Client: My target is a two-component system response regulator from Candidatus Omnitrophica bacterium CG11_big_fil_rev_8_21_14_0_20_42_13, possibly just one domain of it.

Target sequence: MTDKKRILIVEDEKAMVDMLTIRLAKDGNYEIISAYDGQEGLQMAQKQNPDLIILDLMLPKLDGYKVCRMLKFSDIHKNIPIIIYSARTQEHDKKLAQECGADAYIPKTLGQSVLVDKIKKILSS

Starting nanobody: QVQLQESGGGLVQPGGSLRLSCAASGLTYSIKAMGWFRQAPGKEREFVAMIRSRGGSTDYADSVKGRFTISRDNGKNTVYLQMDSLKPEDTAVYYCAAQVWLNVRPTSEEEWDSWGQGTQVTVSS

Predicted structure:
Amino acid sequence: MTDKKRILIVEDEKAMVDMLTIRLAKDGNYEIISAYDGQEGLQMAQKQNPDLIILDLMLPKLDGYKVCRMLKFSDIHKNIPIIIYSARTQEHDKKLAQECGADAYIPKTLGQSVLVDKIKKILSS
Amino acid sequence: QVQLQESGGGLVQPGGSLRLSCAASGLTYSIKAMGWFRQAPGKEREFVAMIRSRGGSTDYADSVKGRFTISRDNGKNTVYLQMDSLKPEDTAVYYCAAQVWLNVRPTSEEEWDSWGQGTQVTVSS
Repeated sequence: MTDKKRILIVEDEKAMVDMLTIRLAKDGNYEIISAYDGQEGLQMAQKQNPDLIILDLMLPKLDGYKVCRMLKFSDIHKNIPIIIYSARTQEHDKKLAQECGADAYIPKTLGQSVLVDKIKKILSS
Repeated sequence: QVQLQESGGGLVQPGGSLRLSCAASGLTYSIKAMGWFRQAPGKEREFVAMIRSRGGSTDYADSVKGRFTISRDNGKNTVYLQMDSLKPEDTAVYYCAAQVWLNVRPTSEEEWDSWGQGTQVTVSS
């Protein structure tokens, strides 16, 4: 029985990771794992094989676009859903998220409820 | 960013068969699903069928279940719509469409990001 989904949060701001972790724990039966830079995020995605990744774009060491692109170019990992959760809101940024193969793009300005609803829909499909 | 080209339309007798093709080009790795809509004269565009890139799952409109089959060529980003047991009611312009974001309401045309120009299918005795 595999009813607990593993979510990887890749976000360099610890306060944001803590807030998302608390919010997701209230909302569902999830196992939350976290990475605080792009290199760590890529390694954890490859090693831990999460069911979904929440990915910030502005990350130290390896930016979120590169993390997304590297995972989506992998036959093994390309099917892991990636939600870009970003403070960047311009159309150019959304186009780059599409070009790296992201599955969804959610501005942080829309709030955590929008993100949580998207996670539920993706993981229940 | 994603361009779609339909082919295979034509005139066929009731009970006959046609196979439509749709080739995608451009940022094809960003495609999350491909599908078909149709529009008869004086009617709204309606969902016909879709196939998801992840897992290859399919959905069909009730009016075509058992008669139409959607499939894809894994290597070429081409989808096919095999239309069997055609009826005069199937007469329409058939449009290929692609999703570049994961969406939850596949029957709504607003959830589709790229469209082909359409190919005419006429079922007439």

How does the nanobody sit?

Consultant: All structures and binding changes here come from computation, with no measurement behind them. Numbering is sequential along each chain, without an antibody scheme.

In CDR3, W101 lies across the target's K94, A97, Q98 and A102 through Y105. L102 meets the target's D103 and I122, while V100 and V104 touch its Q98 and K121, respectively. In CDR1, L27 and Y29 rest against the target's E99, and K32 forms a salt bridge with its D103. R54, in CDR2, reaches the target's N79 and P81.

Client: What happens with S30G, R54H and W101L in the nanobody?

Consultant: The modelled interaction gets weaker. No reliable pose emerges, so only the old contacts offer clues. S30 merely grazes the target's Q98, whereas W101 covers a broad patch. Leucine probably cannot replace that large ring, though the other swaps may contribute.

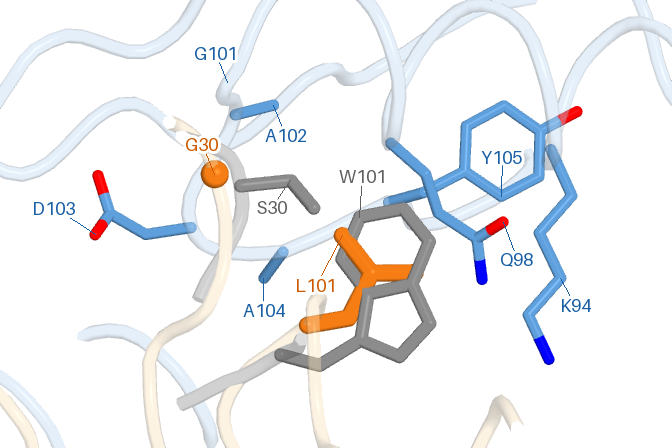
W101L and S30G near the target's K94, Q98 and Y105, with old side chains gray, new ones orange and target residues blue. Throughout, dashed lines are the polar contacts of just the one model drawn; the text counts only contacts that most of the models share.

Client: Back on the starting design, what about Y29E and S30H in CDR1?

Consultant: The pair is predicted to be deleterious, and its placement is uncertain. Y29 hydrogen-bonds to the target's R69 and E99 backbone. Glutamate removes the ring and could put a negative charge beside E99, which may explain the loss.

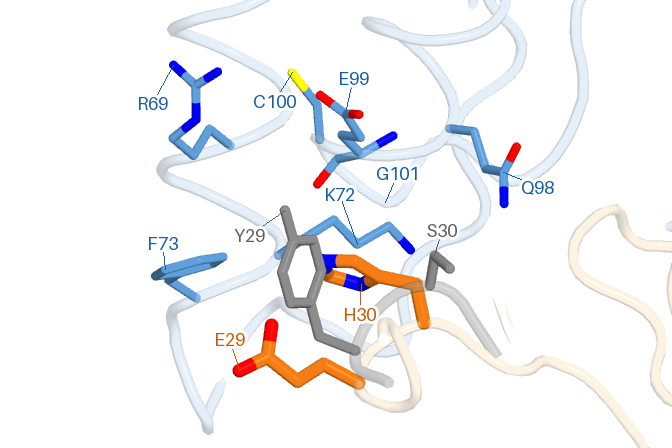
S30H and Y29E near the target's R69, Q98 and E99.

Client: And S30G with L102N?

Consultant: This variant is expected to be a weaker binder, again without a dependable pose. L102 makes backbone hydrogen bonds to the target's D103 and K118 and leans against its I122. Asparagine could keep those bonds, but is probably a poor partner for hydrophobic isoleucine.

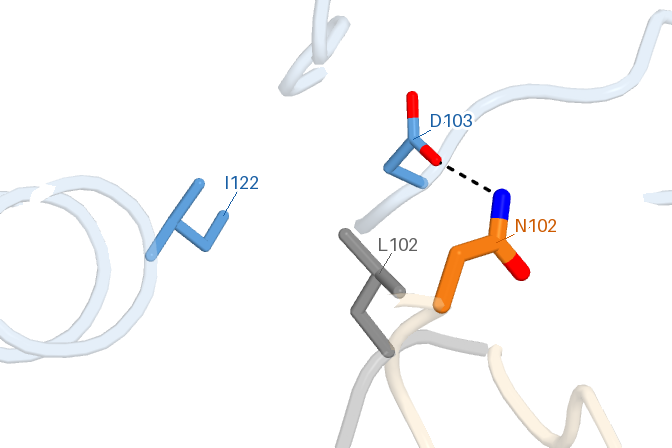
L102N beside the target's D103 and I122.

Client: How do K32S, R54W and N103Y fare?

Consultant: The predicted effect is negative, and the new contacts are unresolved. Besides its salt bridge, K32 hydrogen-bonds to the backbone of the target's G101 and A102. Serine is short and uncharged, so it likely forfeits these interactions, although either new aromatic could also interfere.

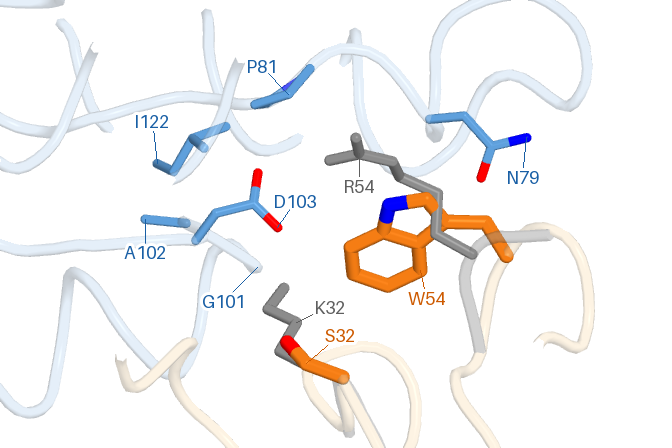
R54W and K32S laid onto the earlier pose, near the target's N79, P81 and D103.

Client: What about L27F and R54H?

Consultant: The modelled interaction weakens, with no trustworthy pose. Both swaps replace flexible side chains with rings, one beside the target's E99 and the other by its N79 and P81. The old contacts don't reveal which matters.

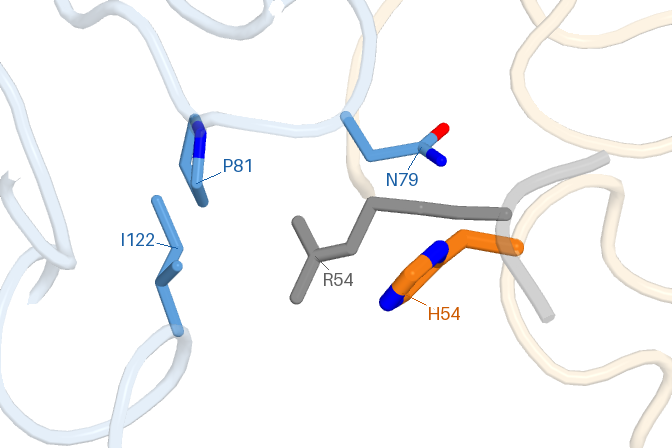
R54H near the target's N79 and P81.

Client: Suppose the swaps are L27V, Y29F and L102I.

Consultant: That round is predicted to be neutral, so the start remains the current lead. F29 lacks tyrosine's hydrogen bonds but nestles against the target's F73 and E99 through G101, suggesting that the ring can serve without its hydroxyl. I102 preserves leucine's contacts. V27 lets go of the target, and the nanobody's R54 and V104 slip off N79 and K121.

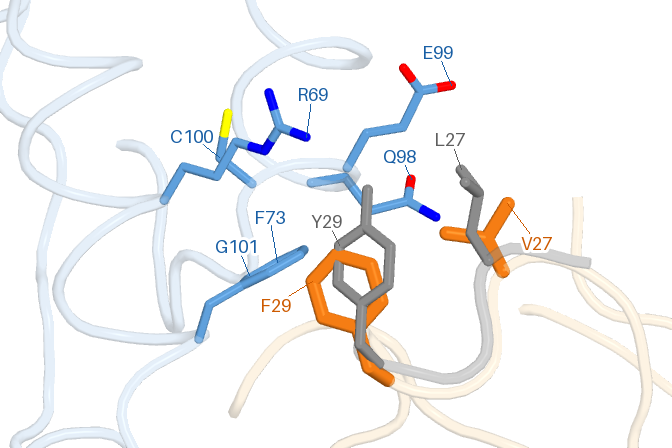
Y29F and L27V near the target's R69, F73 and E99.

Client: What do L102M, N103E and V104N do in CDR3?

Consultant: The result is expected to be a stronger binder and becomes the current lead. M102 keeps the backbone bonds and the I122 contact. E103 turns a glancing contact with the target's K118 into a salt bridge, while N104 hydrogen-bonds to that lysine and still touches K121. Polar partners plausibly suit these lysines, but no swap can take sole credit.

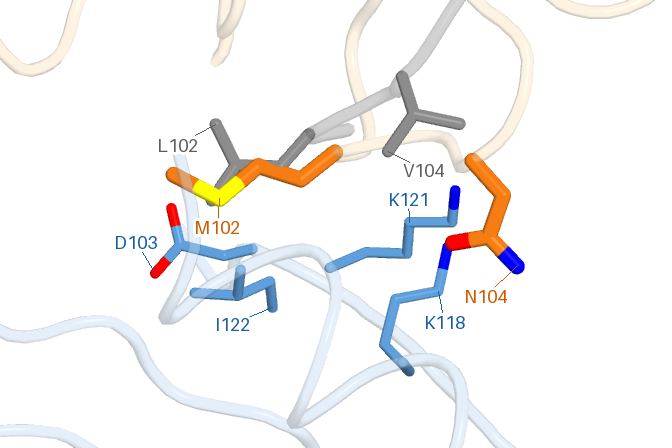
L102M and V104N beside the target's D103, K118, K121 and I122.

Client: From there, what about Y29K, S30Y, R54E and N104L?

Consultant: The modelled interaction gets much weaker, and no convincing pose remains. Lysine removes the nanobody's ring from the target's F73 and E99, and leucine cannot make N104's side-chain hydrogen bond to K118. Added bulk at position 30 and reversed charge at 54 could also hurt.

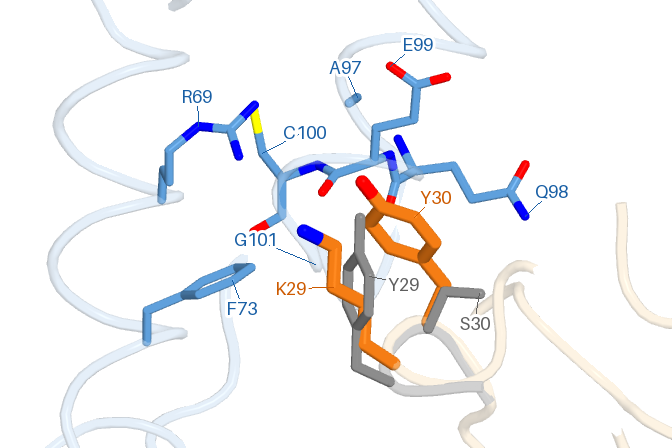
Y29K and S30Y laid onto the earlier pose, near the target's F73, Q98 and E99.

Client: And W101S with N104E?

Consultant: They are predicted to be strongly deleterious, leaving the placement unclear. Glutamate might suit the target's K118 and K121, but serine offers little of tryptophan's surface. Uncovering the patch between the target's K94 and Y105 is the likelier cause.

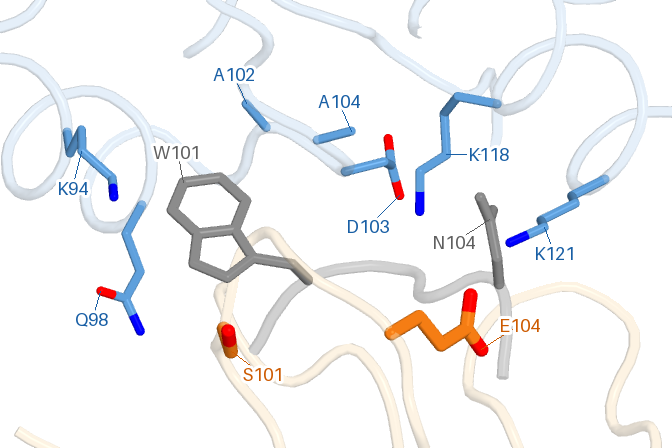
W101S and N104E near the target's Q98, A104, K118 and K121.

Client: How about S30I, R54L, V100L and E111D?

Consultant: The predicted effect is positive, and these swaps join the current lead. I30 settles against the target's Q98, which serine only brushed, and L100 stays on that residue. L54 trades arginine's N79 backbone bond and P81 contact for packing against N79. Position 111 remains clear of the target. Better coverage of Q98 may outweigh small losses elsewhere, where the nanobody's K32 drops its A102 bond and W101 its A97 contact.

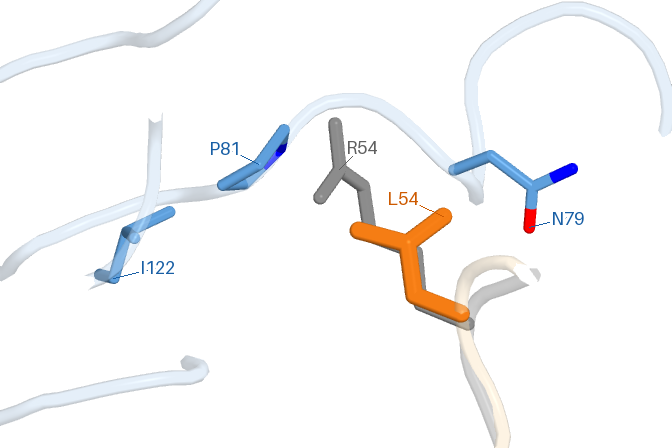
R54L near the target's N79 and P81.

Client: What follows from L54M, W101M and M102F?

Consultant: This design is expected to be a far weaker binder. M54 still meets the target's N79, but M101, despite touching A97, misses K94 and Y105. F102 keeps the D103 backbone bond and the I122 contact and reaches K121 and S125, yet loses the bond to K118. A narrower side chain at 101 and a bulkier one at 102 may both fit poorly.

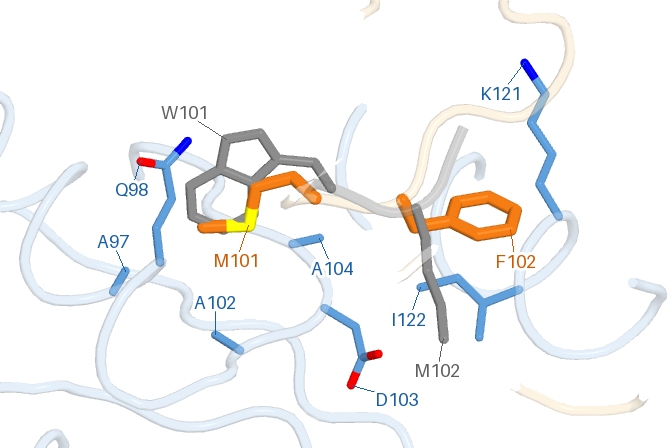
W101M and M102F near the target's Q98, D103, K121 and I122.

Client: What if W101S comes with N104D?

Consultant: The predicted effect is strongly negative. D104 forms salt bridges with the target's K118 and K121, but S101 replaces tryptophan's broad coverage with just a hydrogen bond to Q98. The pose shifts, moving the nanobody's Y29 from F73 toward Q98, and its I30 from Q98 to K72 and F73. Charge pairing apparently cannot make up for the missing ring.

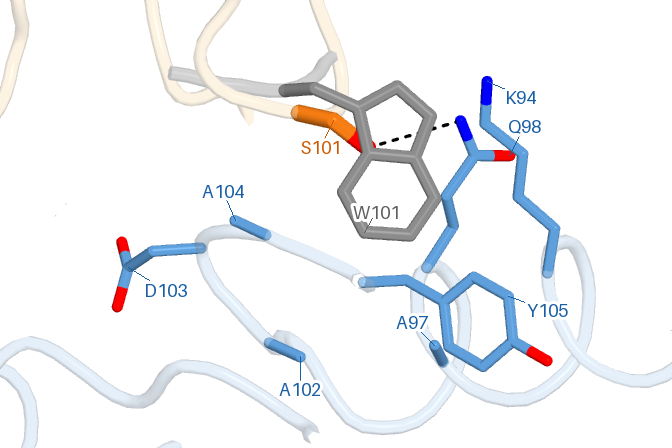
W101S near the target's K94, Q98 and Y105.

Client: And R105S with W112Y, both in CDR3?

Consultant: The modelled interaction gets stronger, making this the current lead. Neither position touches the target consistently, before or after, so the contacts don't explain the gain. An effect on loop shape is possible but speculative.

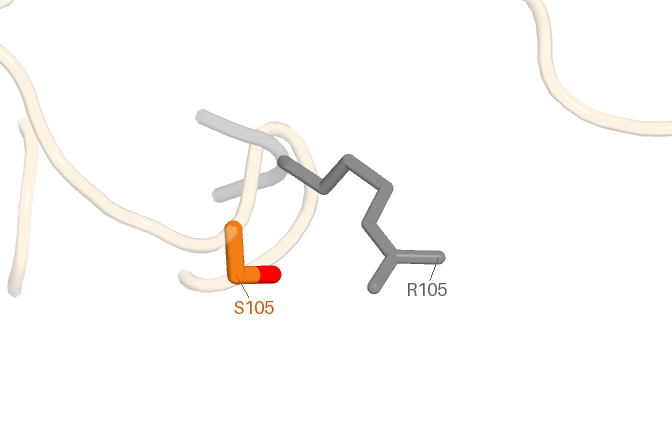
R105S, with no target residue close enough to be drawn.

Client: What about K32Y, R52Q, L100Q and N104S?

Consultant: Together they are predicted to be highly deleterious, and no pose is credible. The nanobody's R52 has no lasting target contact, and L100 now only skims Q98. Suspicion falls more on Y32, which cannot form a salt bridge with the target's D103, and S104, which may be too short to reach K118.

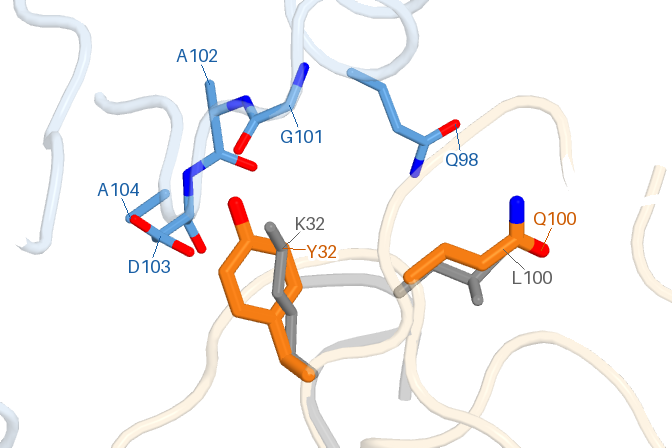
K32Y and L100Q laid onto the earlier pose, near the target's Q98, G101 and D103.

Client: How do L100F, W101G, E103I and N104M compare?

Consultant: That variant is expected to be a much weaker binder, with no reliable placement. Glycine removes the tryptophan side chain entirely, probably the main loss. Isoleucine and methionine also take away polar groups near the target's K118, although the nanobody's E103 only grazes it in the current lead.

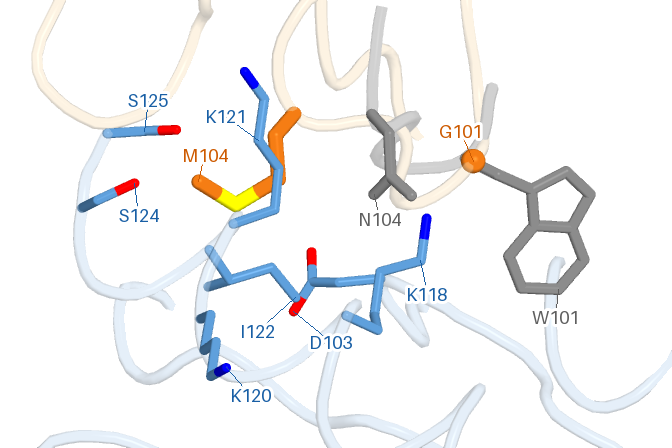
W101G and N104M laid onto the earlier pose, near the target's D103, K118 and K121.

Client: And L54R, M102L, E103N and N104V, which restore starting residues?

Consultant: The modelled interaction gets weaker. R54 regains its contacts with the target's N79 backbone and P81, while positions 102 and 103 contact the target much as before. V104 still touches K121, but asparagine's hydrogen bonds to K118 and K121 disappear. That suggests N104 is useful, without isolating it.

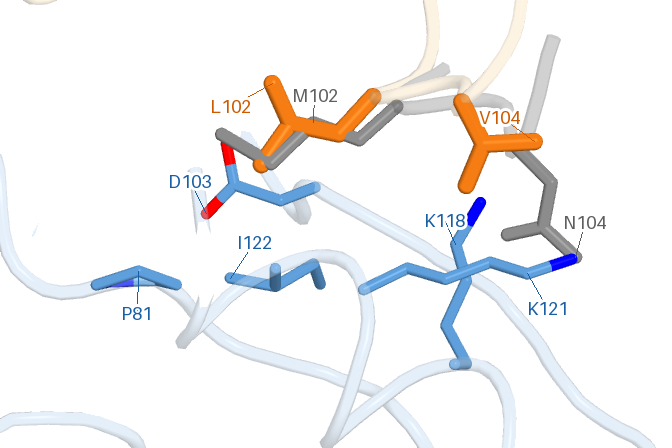
M102L and N104V beside the target's D103, K118, K121 and I122.

Client: Which design comes out best overall?

Consultant: The one carrying S30I, R54L, V100L, L102M, N103E, V104N, R105S, E111D and W112Y. It is expected to be a far stronger binder than the start, with moderate confidence in the modelled interface.

Final nanobody: QVQLQESGGGLVQPGGSLRLSCAASGLTYIIKAMGWFRQAPGKEREFVAMIRSLGGSTDYADSVKGRFTISRDNGKNTVYLQMDSLKPEDTAVYYCAAQLWMENSPTSEEDYDSWGQGTQVTVSS

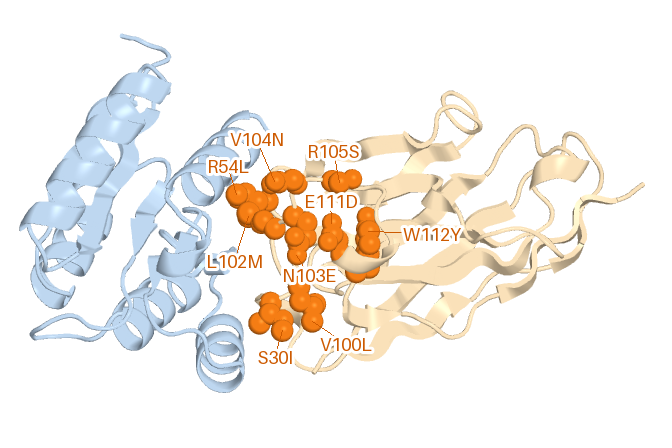
The whole final complex, with the target pale blue, the nanobody pale orange and side chains that differ from the start as orange spheres.

Client: So what does this target want from a binder?

Consultant: The predictions favor tryptophan at nanobody position 101, covering the target's K94, Q98 and A102 through Y105. They also favor lysine at 32 for the target's D103 and nearby backbone, an aromatic ring at 29 against F73 and E99, and a medium-sized hydrophobic residue at 102 beside I122, with its backbone bonds intact. Asparagine at 104 appears to suit the target's K118 and K121, while isoleucine at 30 and leucine at 54 fit against its Q98 and N79.

Avoid shrinking the nanobody's W101, replacing K32, putting a charge at 29, or making 102 polar or aromatic. Every round tried with such a swap is predicted to weaken binding, though the swaps always come in groups, so each position's role remains an inference.